Researcher: A tryptophan, large and aromatic, ends the chain of our target, a bacterial BrnT family toxin. Its sequence is: MLDFEWDEQKAALNLAKHGVSLTDASAVFKDPFAFDTEDRSMDYGEIRRRIIGLGNGRFLTVIYTERGETIRLISARKATPAERREYEDARW

The starting minibinder, with 87 residues, is: METAEETLERKVAEVKRKAAAVGAAGGADPAAIRAILEEYMQIFTEVFDRMLEEQKPNIGAKKTRELRAKMKKKFKEYKREIMRLLQ

Backbone model:
């Protein structure tokens, strides 16, 4: 079972800005073909990751961090055409 | 009860039989090929969801990435045989 968390105020802003609920965005983690890459920042206290996948019929890009066994969602938006190509190229 | 991995093997075997029949019909019918590949991809979506449900207690993102990598490896391995059968 996957366990998600997020800041509710940031989730509301994300929905207003991008039209994507973080609840719906969490579905990308159940995509067996999701393209998940690490992004490191030397000034960050935590490692950020970017996952591109299908969530409820849409290609989404989700930024997240790991909090133990909990997945913290930071933001979500529709995947760009280039990101969808990354996903498709990695699958095949 | 059948495990998610046992379900994967059974359903992939069914797709292989369909692929062989399409290949034996002497045609690269694009619609039939697309239907087989779509069914093949859907199997992995269903099985991965069940694998995640079988993981109790809850797992984190790292274990999920490891399971996804395992599924991607199996997907590529089975895909090679399916494509051969479609020829």
């Amino acid at each position: 079972m996957l366990d998600f968390e997020w800041d509710e105020q940031k989730a509301a802003l994300n929905l207003a800005k991008h039209g994507v609920s973080l609840t719906d965005a969490s579905a990308v983690f159940k995509d067996p073909f999701a393209f998940d890459t690490e992004d490191r920042s030397m000034d960050y206290g935590e490692i950020r990751r970017r996952i591109i996948g299908l969530g409820n019929g849409r290609f989404l890009t989700v930024i997240y961090t790991e909090r133990g066994e909990t997945i913290r969602l930071i933001s979500a938006r529709k995947a760009t055409p280039a990101e969808r190509r990354e996903y498709e190229d990695a699958r095949w | 009860m059948e495990t998610a991995e046992e379900t994967l093997e059974r359903k992939v075997a069914e797709v292989k039989r369909k692929a062989a029949a399409v290949g034996a019909a002497g045609g690269a019918d694009p619609a039939a090929i697309r239907a087989i590949l779509e069914e093949y991809m859907q199997i992995f979506t269903e099985v991965f969801d069940r694998m995640l449900e079988e993981q109790k207690p809850n797992i984190g993102a790292k274990k999920t990435r490891e399971l996804r990598a395992k599924m991607k490896k199996k997907f590529k391995e089975y895909k090679r045989e399916i494509m051969r059968l479609l020829q």

Modeller: Binder helices 2 and 3 and their connecting loop face the target, reaching from its Met1 to that Trp92. Every structure and binding effect here is computed; nothing is measured.

Researcher: The first candidate gives the binder valine in place of Asp49, histidine in place of Arg65 and Arg68, and arginine in place of Lys79. Is that a downgrade?

Modeller: Yes, a large predicted downgrade, with no reliable placement on the target. In the parent, Asp49, Arg65 and Arg68 form salt bridges with target Lys30, Glu66 and Asp36, respectively. Valine and mostly neutral histidine probably cannot replace those charges.

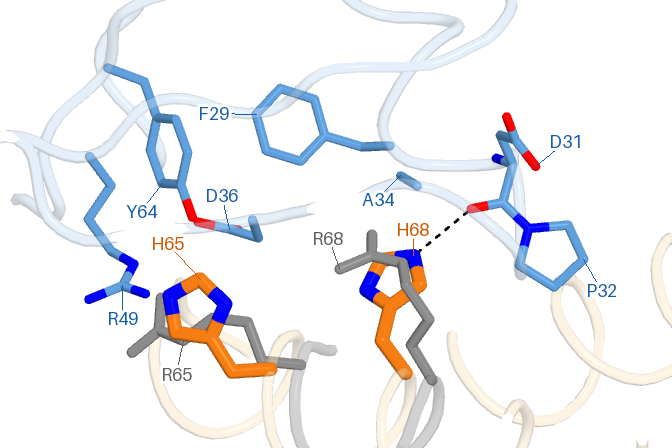
Histidine in place of Arg68 and Arg65 near target Asp36, Arg49 and Tyr64, with old side chains gray, new ones orange and target residues blue. In every panel, a dashed line is a polar contact in that particular model; the text follows the consensus of the predictions, so the two can differ.

Researcher: Threonine in place of Ile59, tyrosine in place of Arg65, lysine in place of Phe75 and glutamate in place of Lys79: keep or toss?

Modeller: Toss; predicted binding is far worse. Tyr65 lacks arginine's bonds to target Tyr64 and Glu66, Lys75 loses target Trp92, and the loop's backbone bonds to target Met1 disappear. Any of these could contribute.

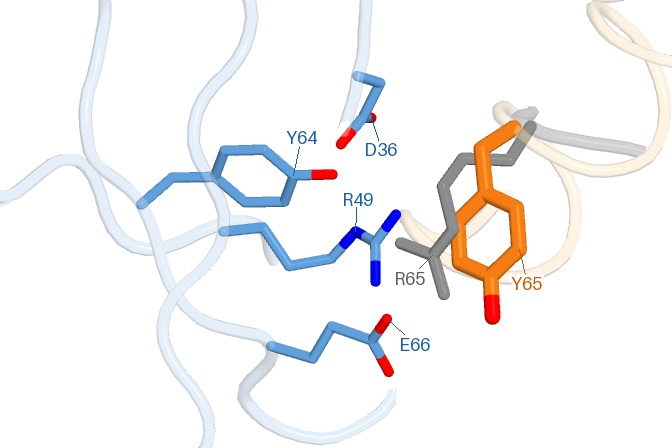
Tyrosine in place of Arg65, with target Asp36, Arg49, Tyr64 and Glu66.

Researcher: Do valine in place of Asn58 and glutamine in place of Lys72 cost us anything?

Modeller: No, they gain predicted binding, and this becomes the parent. On helix 3, Lys72 hydrogen-bonds to the backbone of target Ala34; Gln72 adds that of Pro32. An amide plausibly suits this exposed backbone, though Val58, which only grazes the target, may share the credit.

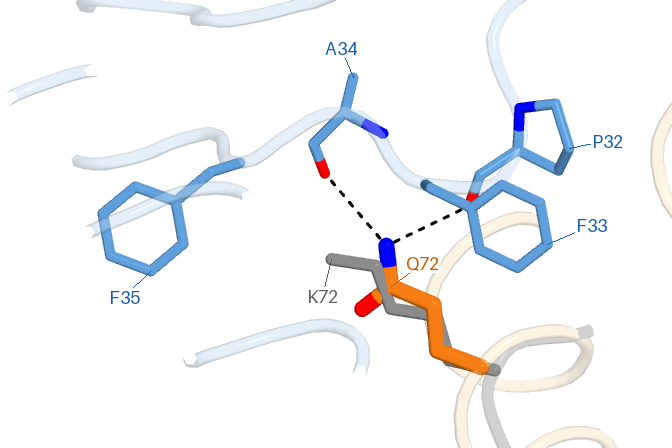
Glutamine in place of Lys72, with target Pro32, Phe33 and Ala34.

Researcher: What happens to affinity with tyrosine in place of Gly60 and Gln72, serine in place of Arg68 and glutamine in place of Phe75?

Modeller: Predicted affinity falls sharply, and no dependable complex emerges. Serine is probably too short for Arg68's bonds to the backbone of target Phe29 and Asp31, and Phe75's aromatic contact with target Phe33 and Trp92 is also sacrificed.

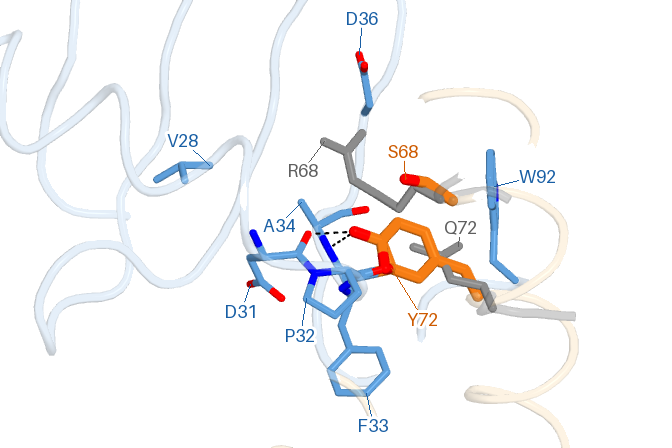
Serine in place of Arg68 and tyrosine in place of Gln72, with target Asp31, Pro32, Phe33 and Asp36.

Researcher: Tell me whether tryptophan in place of Phe48, with threonine in place of Ile59, gains or loses affinity.

Modeller: It loses a great deal in the prediction. On helix 2, Phe48 lies against target Lys30, Asp31 and Pro32. Tryptophan bonds to Lys30's backbone, but neighbouring Asp49 loses its salt bridge, suggesting the larger ring shifts the helix. Thr59 also loses the backbone bond to target Met1.

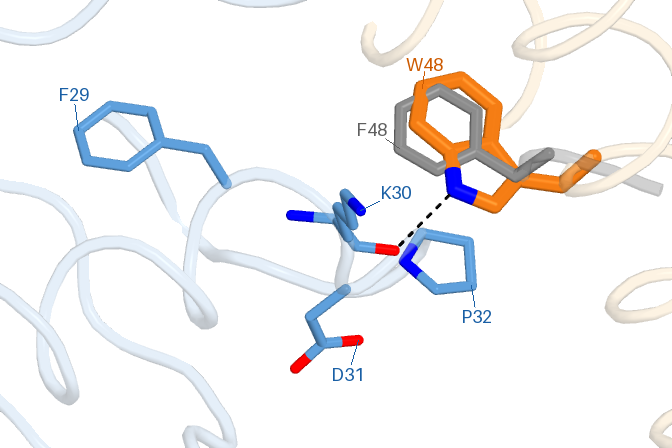
Tryptophan in place of Phe48, with target Lys30, Asp31 and Pro32.

Researcher: Is valine in place of Phe44, arginine in place of Phe48, histidine in place of Arg68 and aspartate in place of Gln72 a downgrade?

Modeller: Yes, a severe predicted one, with the binder's position left uncertain. Rings that covered target Pro32 and Phe33 are gone, along with side chains that bonded to the nearby backbone. Their effects cannot be separated.

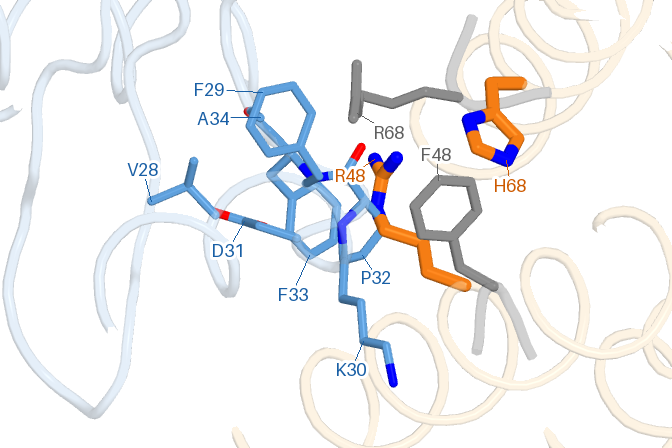
Histidine in place of Arg68 and arginine in place of Phe48, laid onto the parent's pose beside target Phe29 through Ala34.

Researcher: Valine in place of Thr64: keep or toss?

Modeller: Either; predicted binding is about the same, so the parent stays. Threonine rests against target Leu2, while similarly sized valine brushes Leu2 and Phe29. The hydroxyl appears dispensable.

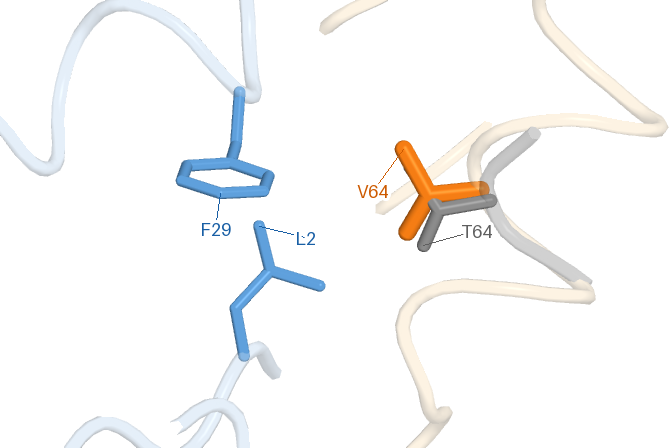
Valine in place of Thr64, with target Leu2 and Phe29.

Researcher: Is there a cost to glutamine in place of Val58 and methionine in place of Ala61?

Modeller: No cost; predicted binding holds. Gln58 settles against target Asp3 and Glu69, and Met61 extends alanine's contact with target Glu66 and Ile71 to Phe29 and Tyr64. There seems to be room, but filling it brings no clear benefit, and neither substitution is retained.

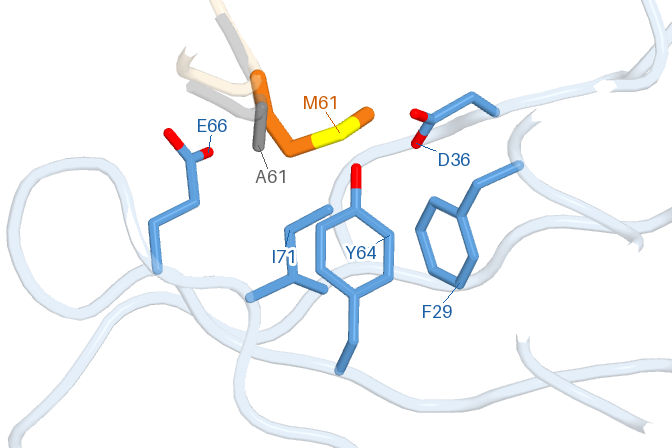
Methionine in place of Ala61, with target Phe29, Tyr64, Glu66 and Ile71.

Researcher: What happens to affinity with valine in place of Phe44 and glycine in place of Phe48?

Modeller: It falls steeply in the model. Val44 still reaches target Phe33, but Gly48 scarcely meets target Pro32, and the salt bridge to target Lys30 disappears. Glycine probably leaves a gap and may loosen the helix.

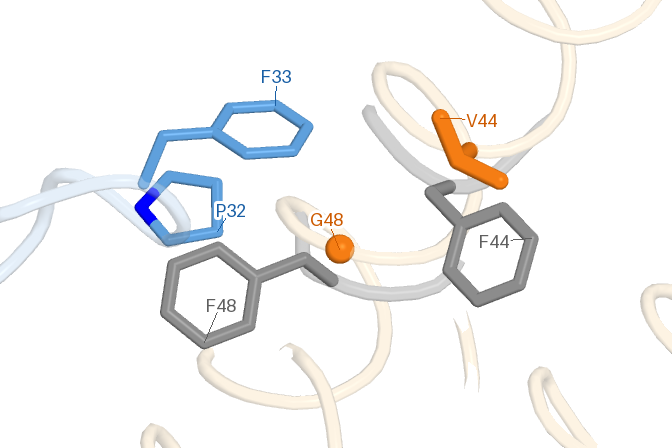
Glycine in place of Phe48 and valine in place of Phe44 near target Pro32 and Phe33, with the old binder laid onto the new pose.

Researcher: Do phenylalanine in place of Pro57 and isoleucine in place of Val58 gain or lose affinity?

Modeller: Neither; predicted affinity is essentially unchanged, and the parent stands. Phe57 skims target Met1 as proline does, while Ile58 leans on target Asp3. These loop positions look peripheral.

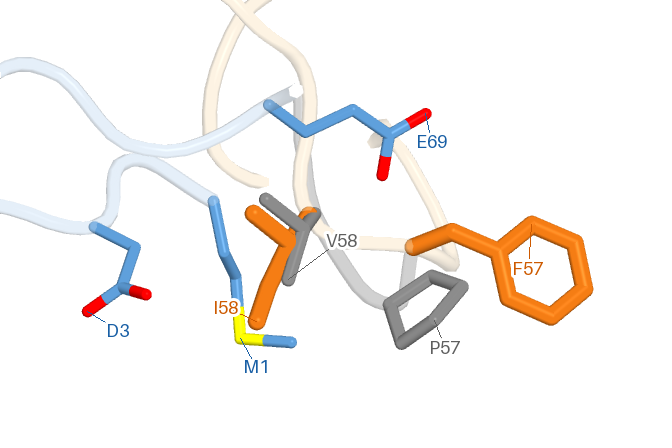
Isoleucine in place of Val58 and phenylalanine in place of Pro57, with target Met1, Asp3 and Glu69.

Researcher: Should tryptophan in place of Arg68, with leucine in place of Phe75, count as a downgrade?

Modeller: Yes, a large predicted one. Trp68 touches a broad patch and still bonds to the backbone of target Asp31, but loses the Phe29 bond and Asp36 salt bridge. Leu75 keeps target Phe33 but misses Arg91 and Trp92. Bulk at 68 apparently cannot offset these losses.

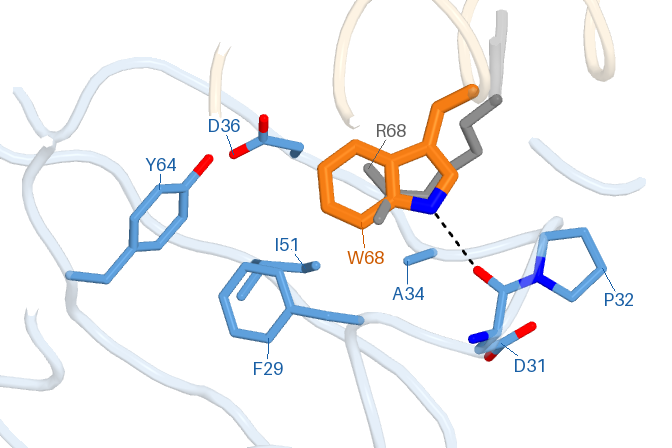
Tryptophan in place of Arg68, with target Phe29, Asp31, Asp36 and Ile51.

Researcher: Tyrosine in place of Phe48 and valine in place of Ile59: keep or toss?

Modeller: Toss; predicted binding worsens. Tyr48 preserves the ring's contacts and bonds to the backbone of target Phe29, while binder Arg68 loses its backbone bonds there and at Asp31. The hydroxyl may compete with arginine, though Val59 also packs less against target Met1.

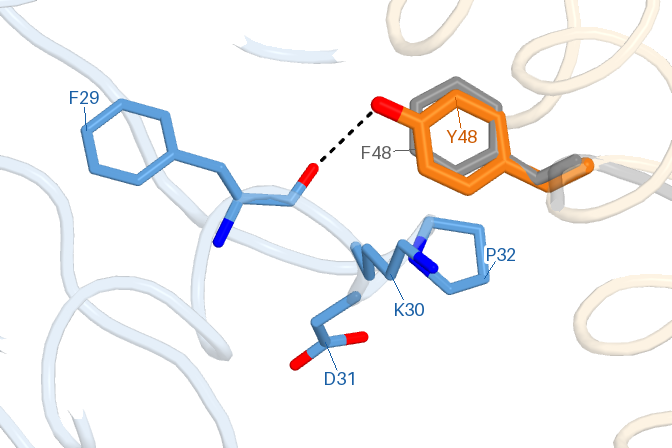
Tyrosine in place of Phe48, with target Phe29, Lys30, Asp31 and Pro32.

Researcher: Do glutamate in place of Asp49, glutamine in place of Arg50, proline in place of Ile59 and valine in place of Lys79 cost us binding?

Modeller: No, they gain predicted binding, making this the parent. Pro59 gives up the backbone bond to target Met1 but keeps contact with Leu2, and Gly60's backbone now bonds to target Glu69. Proline may stiffen the loop usefully. Glu49 stays by target Lys30, Val79 touches target Trp92 without lysine's hydrogen bond, and position 50 still has no lasting contact. No single substitution can claim the gain.

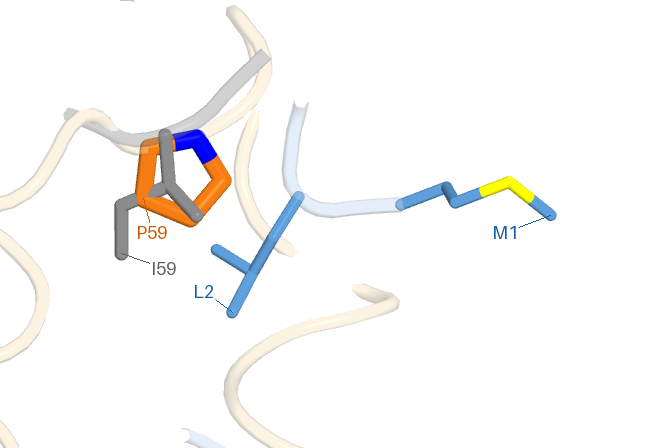
Proline in place of Ile59, with target Met1 and Leu2.

Researcher: What happens to affinity with leucine in place of Met41 and isoleucine in place of Arg68?

Modeller: Predicted affinity drops sharply. Leu41 keeps target Phe33 but loses methionine's reach to Arg91 and Trp92. Ile68 hardly touches the target, and its hydrocarbon side chain can supply neither arginine's hydrogen bonds nor its charge.

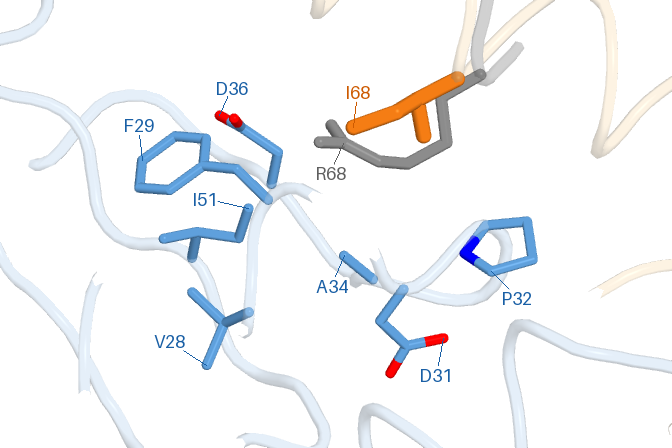
Isoleucine in place of Arg68, with target Phe29, Asp31, Pro32 and Asp36.

Researcher: Tell me whether tyrosine in place of Leu52 gains or loses affinity.

Modeller: It loses heavily in the prediction. Leucine, on helix 2, rests against target Lys30. Tyrosine adds bonds to the backbone of target Met1 and Leu2, while binder Pro59 loses Leu2. The ring may crowd the loop, though the contacts hardly explain so large a drop.

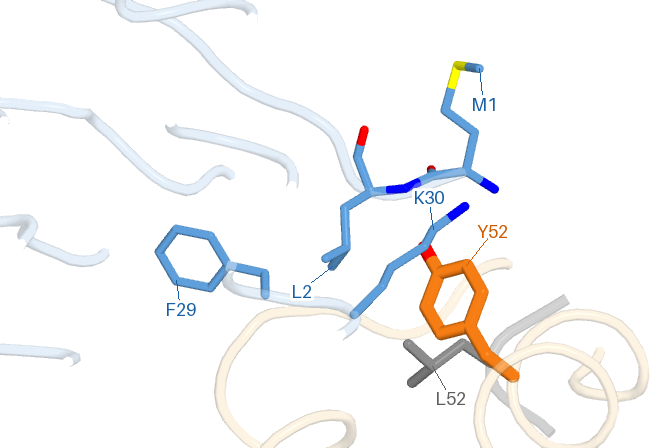
Tyrosine in place of Leu52, with target Met1, Leu2 and Lys30.

Researcher: Is leucine in place of Tyr40 a downgrade?

Modeller: No, a predicted upgrade, and it is kept. Neither side chain steadily touches the target, but binder Leu37, one helical turn away, now meets target Trp92. The effect is probably indirect, through the binder's own packing.

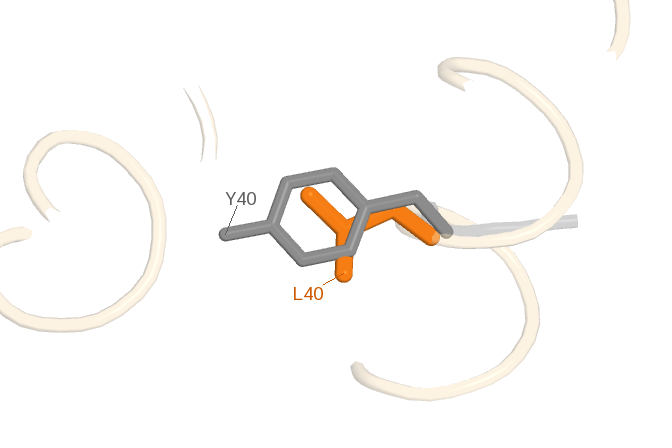
Leucine in place of Tyr40, with no target residue close enough to draw.

Researcher: Which design is best overall?

Modeller: That one, predicted to bind far better than the start. It carries Leu40, Glu49, Gln50, Val58, Pro59, Gln72 and Val79: METAEETLERKVAEVKRKAAAVGAAGGADPAAIRAILEELMQIFTEVFEQMLEEQKPVPGAKKTRELRAKMQKKFKEYVREIMRLLQ

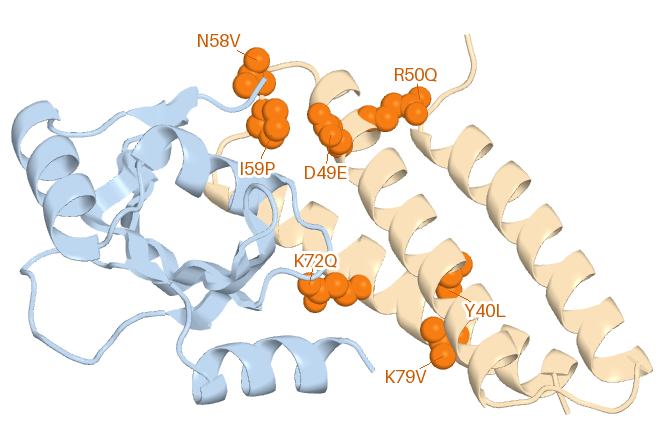
The final complex, with the target pale blue, the binder pale orange and side chains that differ from the start as orange spheres.

Researcher: What does this target want from a binder?

Modeller: The predictions favor hydrophobic cover for target Pro32, Phe33 and Trp92, from binder Met41, Phe44, Phe48 and Phe75, with Leu37 and Val79 alongside. They favor arginines at 65 and 68 facing target Glu66 and Asp36, an acid at 49 facing target Lys30, and glutamine at 72 joining Arg68 in bonding to the target's backbone. Leucine suits 40 and 52, and proline fits 59, while 57, 58, 61 and 64 tolerate the changes tried.

They disfavor tyrosine at 52, and every candidate replacing Phe48, Arg68 or Phe75 fares worse, although always with other substitutions present. Avoid trading those side chains for extra contact, which does not by itself improve predicted binding.